Side-chain swaps in a nanobody modelled against an archaeal ubiquitin-like protein

The target was a ubiquitin-like domain-containing protein from a Nitrososphaeria archaeon, possibly a single domain of it: MGCPWFLVLSTELRVVVVPLVGRPRRIVVETDPRAPVSSLKEAVCRLLNLPVESFRLAFRGRVLSDSASLEEEGVREGESYYLFPGVVGG

The starting binder was a 118-residue nanobody: QVQLVQSGGGLVQAGGSLRLSCAASVREFDILSVGWYRQAPGKQRELVADIEGPGMIIYADSGKGRFTISRDNAKNTVYLQMNRLKPEDTAVYYCHAEFKGEYPNQAWGQGTQVTVSS

Structure prediction before any mutation:
Amino acid sequence: MGCPWFLVLSTELRVVVVPLVGRPRRIVVETDPRAPVSSLKEAVCRLLNLPVESFRLAFRGRVLSDSASLEEEGVREGESYYLFPGVVGG
Amino acid sequence: QVQLVQSGGGLVQAGGSLRLSCAASVREFDILSVGWYRQAPGKQRELVADIEGPGMIIYADSGKGRFTISRDNAKNTVYLQMNRLKPEDTAVYYCHAEFKGEYPNQAWGQGTQVTVSS
């Protein structure tokens, strides 16, 4: 198990994540389209100090599946994805 | 224990460029992420850019299109290239790393002042 720092992976996909909590902001993410949706959600939640299990990502009103890859979910260059509380009430 | 040593800050006129460096002073570890944060006087520390271990890169909107994070794995160093600097970029810039493992699993660099004059 090598340190991930020794792998050079291309970043072929740039997207915007818009948290619907806290101060209005837009977070630009450059990543591999074959990465799982969960990796995007986890990275952004970690950086924002948000409990990842309480949040979901959505695109055009559709909640993205954590286990699918970004490309399988139709994630596209330059589009905005909304990060919001999924199960906060319950 | 990982220690992060920063360099590259200073005074620059608006429109100028700076490159910040953040070097790990010890051997390579299972680093999960390395990122840059900044804090202006009287403000909360905010994300600038982050690079995740598998290659994902994250930018805050404030540096949109002007800042680039990169890494040199041979030198255990992460860079923040800042172009077209504005007075509102003036802050102390900190690098931060998170590692795989048990607490303490994070480290902060010592901070470097960036001052952009108009």

The site comprised a target strand (I27 to T31), nearby loop residues including R26, and a helix bearing S39, E42, A43, V44, R46 and L47. In the starting model, binder CDR2 residues I57 and Y59 made backbone hydrogen bonds to the strand, M56 and I58 packed between strand and helix, and E52 formed a salt bridge with target R46. Several other binder residues lay against target W5.

Every reported effect rests on a computed assessment of a predicted structure, with nothing measured. Numbering is sequential along each chain, not an antibody scheme. Each mutant was built on and compared with the incumbent, the best design up to that point.

Mutant 1. V34L in CDR1, with E98I and K100N in CDR3, was predicted to diminish binding sharply. Binder V34 had packed on target W5, E98 had grazed target R46, and K100 had no steady partner. The mutant could not be placed reliably, so the effects of enlarging V34 and removing the CDR3 charges could not be separated.

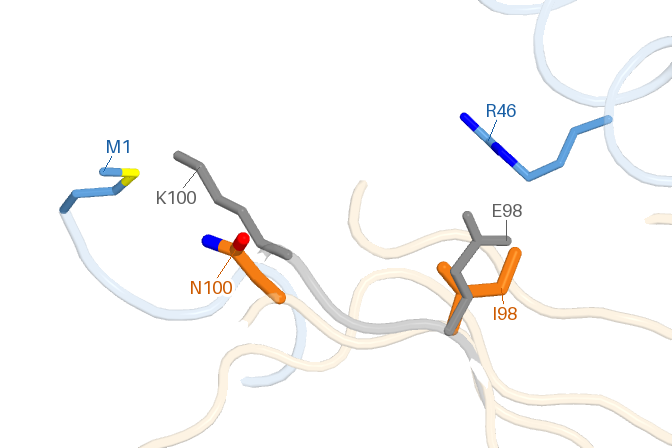
E98I and K100N overlaid on the earlier pose near target M1 and R46, with old side chains gray, new ones orange and target residues blue. Dashes in these pictures mark polar contacts in a single prediction; a bond that most other predictions lack is treated as absent in the text.

Mutant 2. The CDR2 swaps I51G, G53F, M56R and Y59V were strongly disfavored by the calculation, and no dependable pose emerged. Binder I51 had rested on target W5, Y59 on E30, and M56 on V29, T31, S39 and L40. Arginine may have suited the largely nonpolar surroundings of position 56 poorly, although any of the swaps could have contributed.

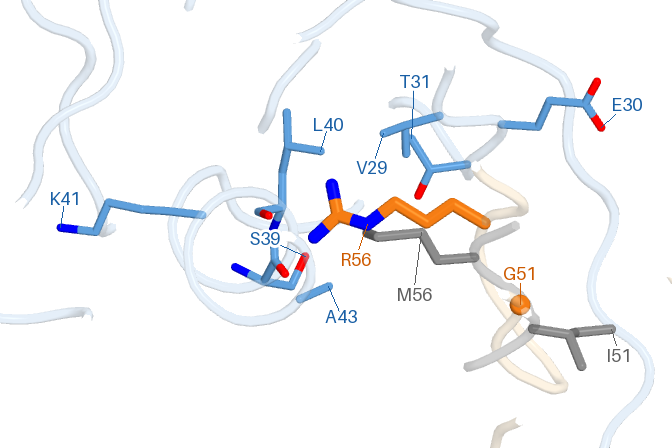
M56R and I51G overlaid on the earlier pose, with target V29, T31, S39 and L40.

Mutant 3. With M56I alone, the modelled interaction got plainly weaker. The flexible methionine had reached from target V29 and T31 to S39 and L40. Isoleucine is shorter and branches near the backbone, so it may have spanned that gap less well, but its placement was too uncertain to tell.

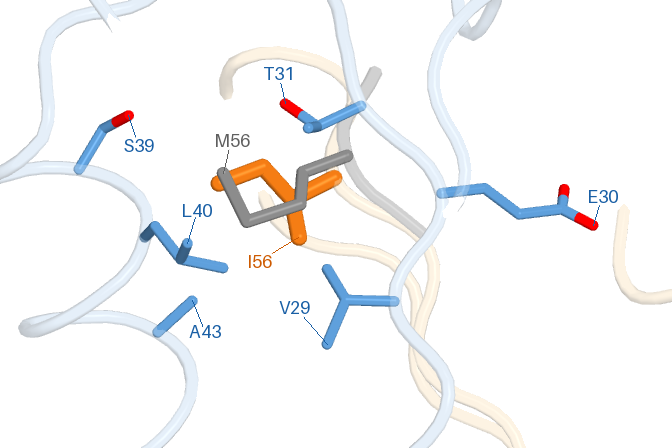
M56I beside target V29, T31, S39 and L40.

Mutant 4. G53D was predicted to bind far more weakly. Binder G53 had no steady target contact and the mutant had no trustworthy pose, so contacts did not explain the loss. The CDR2 turn may have needed glycine's small size or backbone freedom.

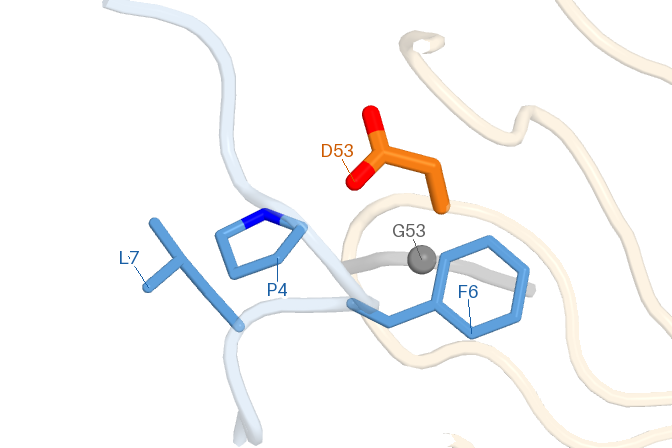
G53D near target P4, F6 and L7.

Mutant 5. Combining F29Y and I31V in CDR1 with I57K and Y59K in CDR2 made the modelled interaction much weaker. Binder F29 had brushed target C3 and I31 had packed on W5, while I57 and Y59 had paired with the target strand. Lysine can make the same backbone bonds but lacks tyrosine's flat packing surface. The pose was unresolved, and no single cause could be assigned.

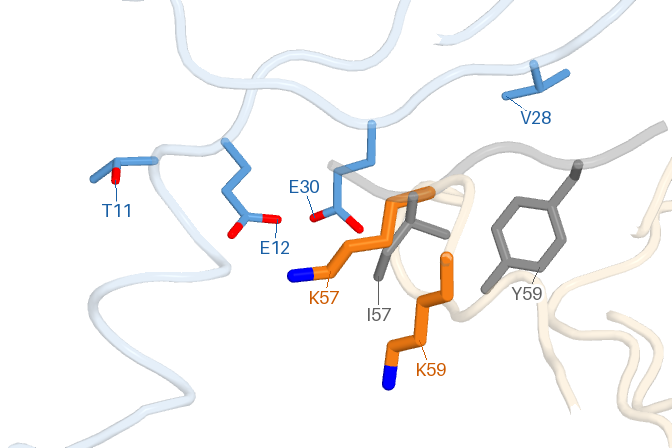
I57K and Y59K with target T11, E12, V28 and E30.

Mutant 6. E98L alone was heavily disfavored by the calculation and left the binder's position uncertain. Binder E98 had made only glancing contact with target R46, which hardly accounted for so large an effect. A polar side chain may have mattered at this edge of the incumbent's interface.

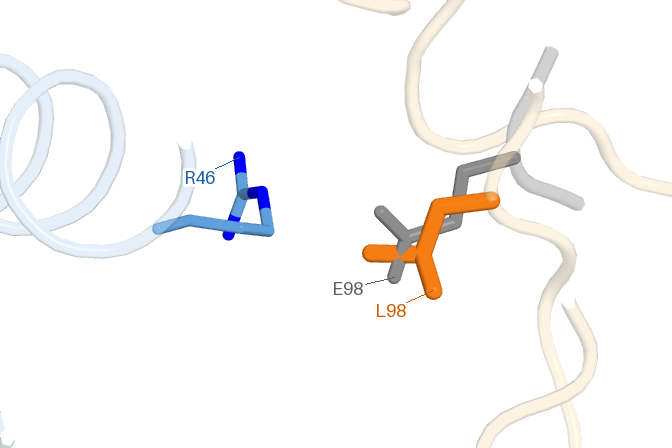
E98L beside target R46.

Mutant 7. E98K left predicted binding essentially unchanged, and the incumbent was retained. The lysine packed on target R46 and hydrogen-bonded to its backbone, where glutamate had only skimmed it. Tolerance of a charge reversal suggested that position 98 did not require a negative charge.

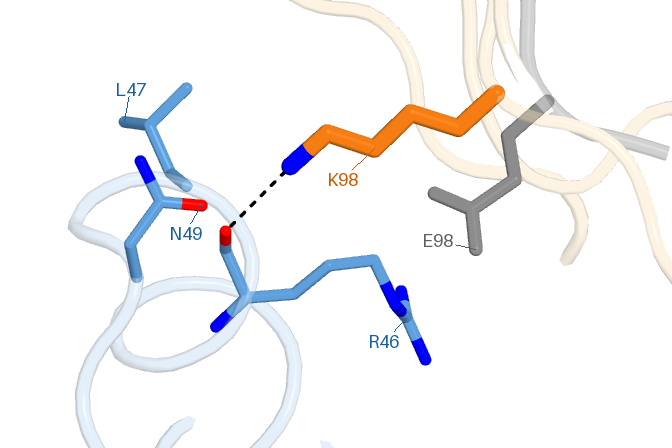
E98K with target R46, L47 and N49.

Mutant 8. I57K alone was predicted to boost binding plainly and became the incumbent. The backbone hydrogen bond to target E30 persisted, while packing on T11 disappeared. No new contact explained the gain, though lysine may have suited the acidic neighborhood of E30 better than isoleucine. The result implicated the other swaps of mutant 5, alone or in combination.

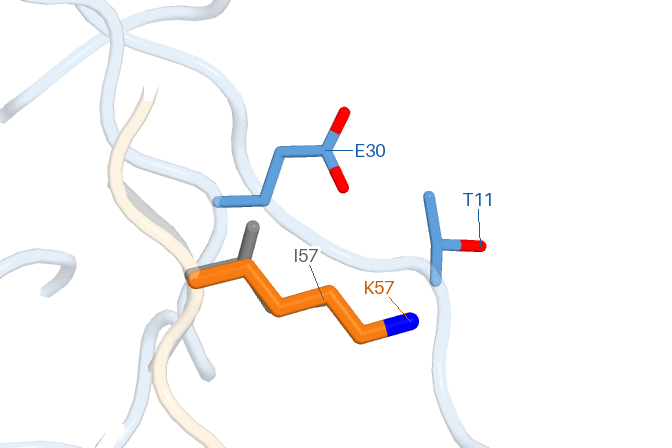
I57K with target T11 and E30.

Mutant 9. S33R, D50E, E52G and Y59K together were predicted to diminish binding greatly, with no settled binding mode. In the incumbent, binder S33 had hydrogen-bonded to target R46 and E52 had formed a salt bridge with it, while D50 had packed on target L47 and Y59 on E30. Removing E52 while putting a positive charge at position 33 may have made the surface facing R46 repulsive.

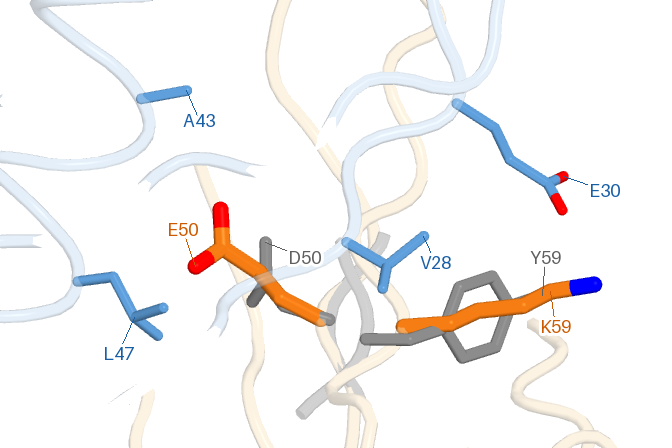
Y59K and D50E with target V28, E30, A43 and L47.

Mutant 10. The calculation strongly disfavored M56T, I58V and E98Y in combination. Binder I58 had packed on target V29, A43 and L47, next to the patch covered by M56. Shortening both side chains plausibly left the groove between strand and helix underfilled, but the pose was unreliable and the tyrosine at position 98 may also have contributed.

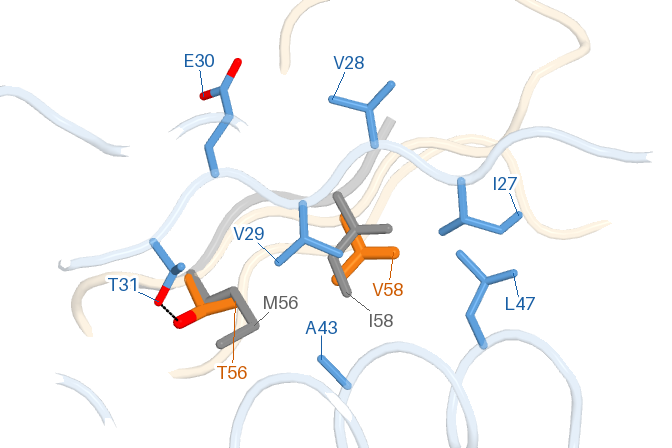
I58V and M56T with target V29, T31, A43 and L47.

Mutant 11. Carrying E52S, M56F and I58Y, the binder was predicted to bind much more weakly and could not be positioned with confidence. Serine could not reproduce the salt bridge from binder E52 to target R46. The rigid rings at positions 56 and 58 may also have fitted the groove worse than the aliphatic chains they replaced.

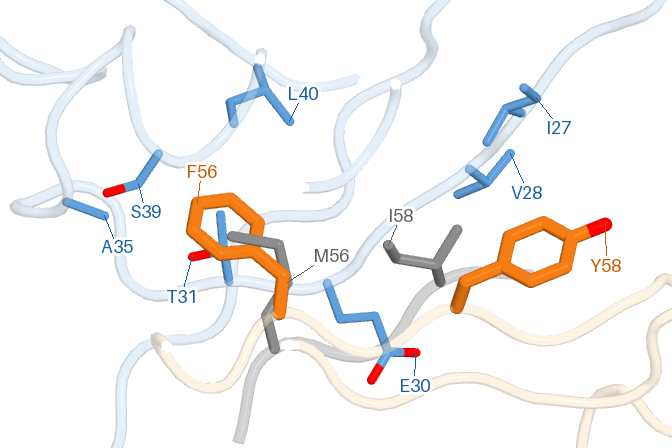
M56F and I58Y with target I27, T31, S39 and L40.

Mutant 12. With E52W, I58V and E98W, the modelled interaction became far weaker. Bulky tryptophans replaced both binder glutamates near target R46, and valine offered less surface to target V29, A43 and L47. Crowding, lost charge pairing and poorer filling were all possible, as no credible pose was obtained.

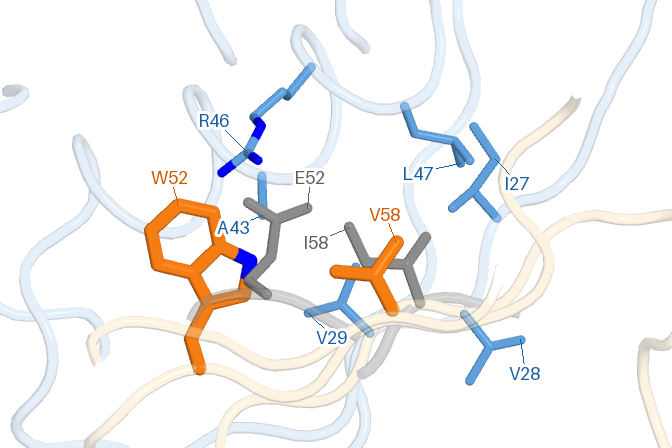
I58V and E52W with target V29, A43, R46 and L47.

Mutant 13. M56I, now in the K57 background, was again predicted to diminish binding plainly. This time the contacts were resolved: isoleucine kept target T31 and S39 and gained A43, but lost V29 and L40. Binder framework L47 also came to pack on target L47. The added contacts apparently did not make up for methionine's longer reach.

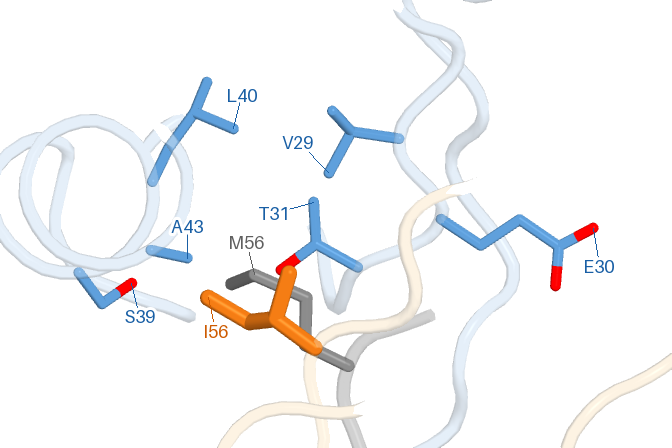
M56I with target V29, T31, S39, L40 and A43.

Mutant 14. M56I, I58M, E98L and K100Y were together disfavored by a wide margin. Binder M56 and I58 had supplied the packing around target V29, whereas E98 and K100 had contributed little or no contact. M56I and E98L had each been unfavorable alone, but without a reliable pose the share of each swap remained unknown.

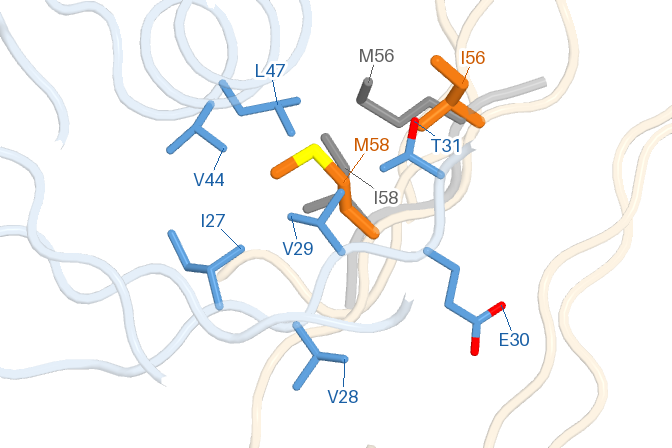
I58M and M56I overlaid on the earlier pose, with target I27, V29, T31, V44 and L47.

Mutant 15. E52Y, M56I, I58M and E98L produced a design predicted to bind plainly more tightly, which became the incumbent. Binder Y52 gave up the salt bridge but packed on target E42, A43 and R46 and hydrogen-bonded to E42. M58 kept target V29, A43 and L47 and extended to I27 and V44. I56 lay on target T31, S39 and A43, and L98 stayed peripheral. In the framework, binder L47 met target L47, and D61 gained a salt bridge to target R26. Relative to mutant 14, this design had Y52 and retained K100, so one or both of those differences made the shared swaps acceptable.

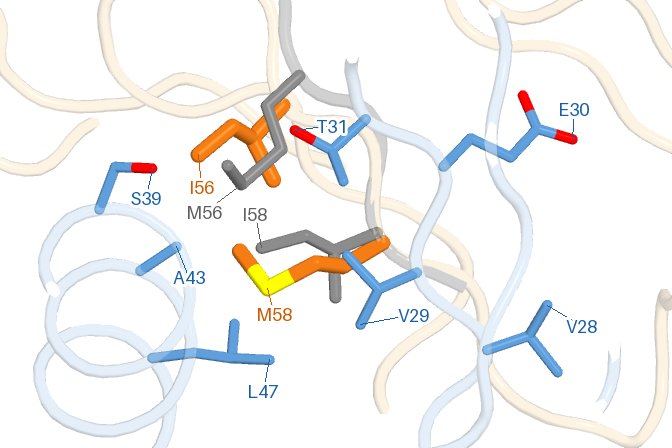
I58M and M56I with target V29, T31, S39, A43 and L47.

Mutant 16. L32G, K57P, Y59D and L98S were predicted to diminish binding severely, leaving no well-defined complex. Binder L32 and L98 had only grazed target R46, but K57 and Y59 had paired with the strand at E30 and V28. Proline lacks a backbone amide hydrogen and may have disrupted that pairing, while aspartate may have been repelled by target E30.

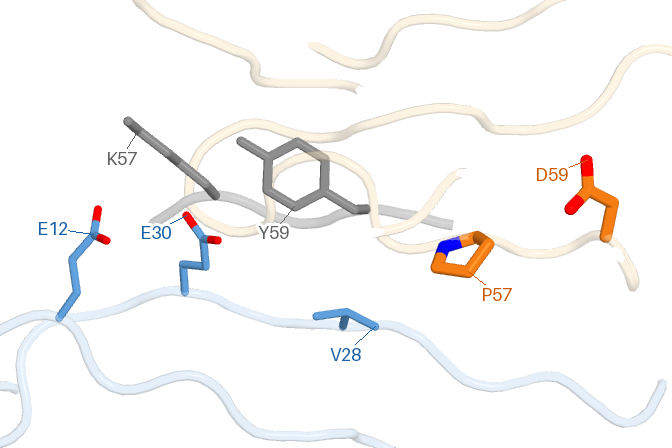
Y59D and K57P overlaid on the earlier pose, with target E12, V28 and E30.

Mutant 17. After D50S, Y52F, G55A and Y59P, the modelled interaction was much weaker and its geometry uncertain. Phenylalanine lacked the hydroxyl that let binder Y52 bond to target E42, and proline probably disturbed the backbone pairing with target V28. The swaps at D50, against target L47, and G55, near E30, could not be assessed separately.

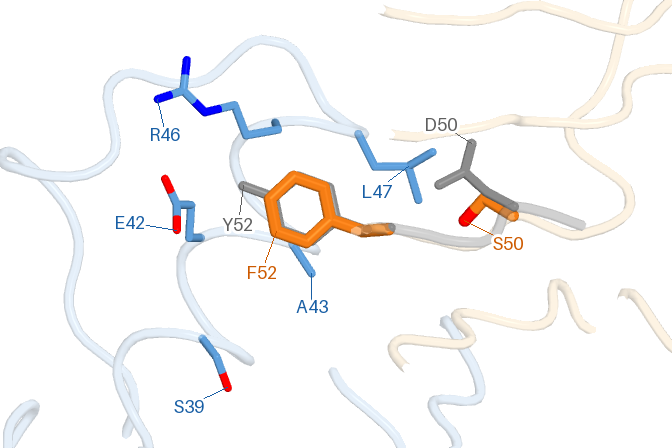
Y52F and D50S overlaid on the earlier pose, with target E42, A43, R46 and L47.

Mutant 18. V34M, D50V and G55H were plainly favored by the calculation and were carried into a new incumbent. Binder V50 packed on target L47 as aspartate had, and a nonpolar partner plausibly suited that leucine better. H55 lightly touched target E30, T31 and D32, where glycine had reached only E30, and I56 lost its packing on T31. Position 34 had no steady contact before or after. None of these swaps was tested alone.

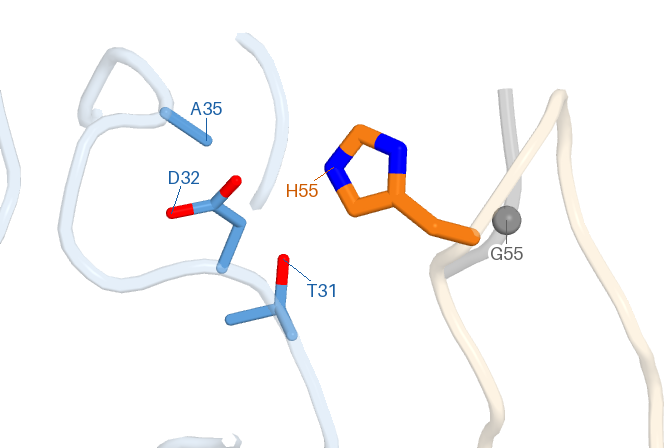
G55H near target T31, D32 and A35.

Mutant 19. N105H in CDR3 had no appreciable effect on predicted binding, and the incumbent stood. Neither side chain made steady contact with the target, consistent with a position outside the interface.

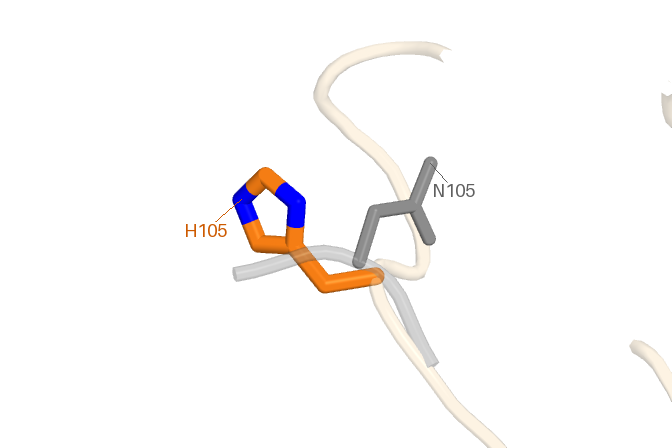
N105H, with no target residue close enough to be drawn.

The best design overall was mutant 18, which carried V34M, D50V, E52Y, G55H, M56I, I57K, I58M and E98L. It had a confidently modelled interface and was predicted to bind far more tightly than the starting nanobody.

Its sequence was: QVQLVQSGGGLVQAGGSLRLSCAASVREFDILSMGWYRQAPGKQRELVAVIYGPHIKMYADSGKGRFTISRDNAKNTVYLQMNRLKPEDTAVYYCHALFKGEYPNQAWGQGTQVTVSS

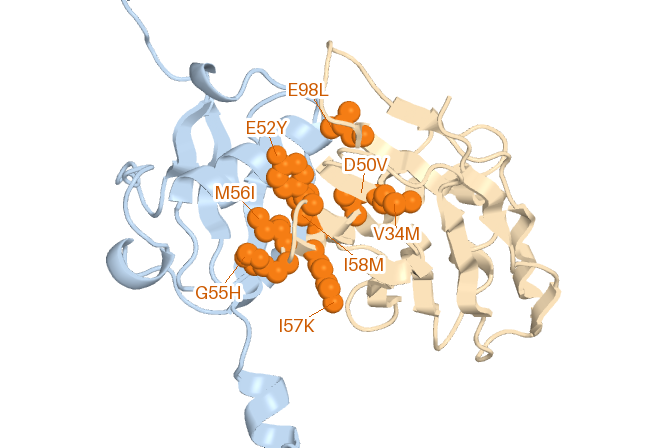
The whole final complex, with the target pale blue, the binder pale orange and side chains that differ from the start as orange spheres.

For this target, the predictions favored an interface carried by CDR2 and the adjoining framework; the early contacts with target W5 did not persist. Binder positions 57 and 59 needed backbones able to pair with target E30 and V28, with lysine preferred to isoleucine at 57 and tyrosine retained at 59. The nonpolar surface formed by target I27, V29, A43, V44 and L47 was best served by aliphatic side chains: methionine at binder position 58, valine at 50 and leucine at 47. Position 56 also suited an aliphatic chain, although isoleucine was favored only alongside other swaps. At the polar margins, the favored design placed binder Y52 against target E42 and R46, and D61 against target R26.

The clearest single swap to avoid was G53D, while M56I and E98L were each disfavored alone. On weaker evidence from combined swaps, the predictions also argued against proline in the paired strand, replacement of Y59, and smaller or aromatic residues at positions 56 and 58.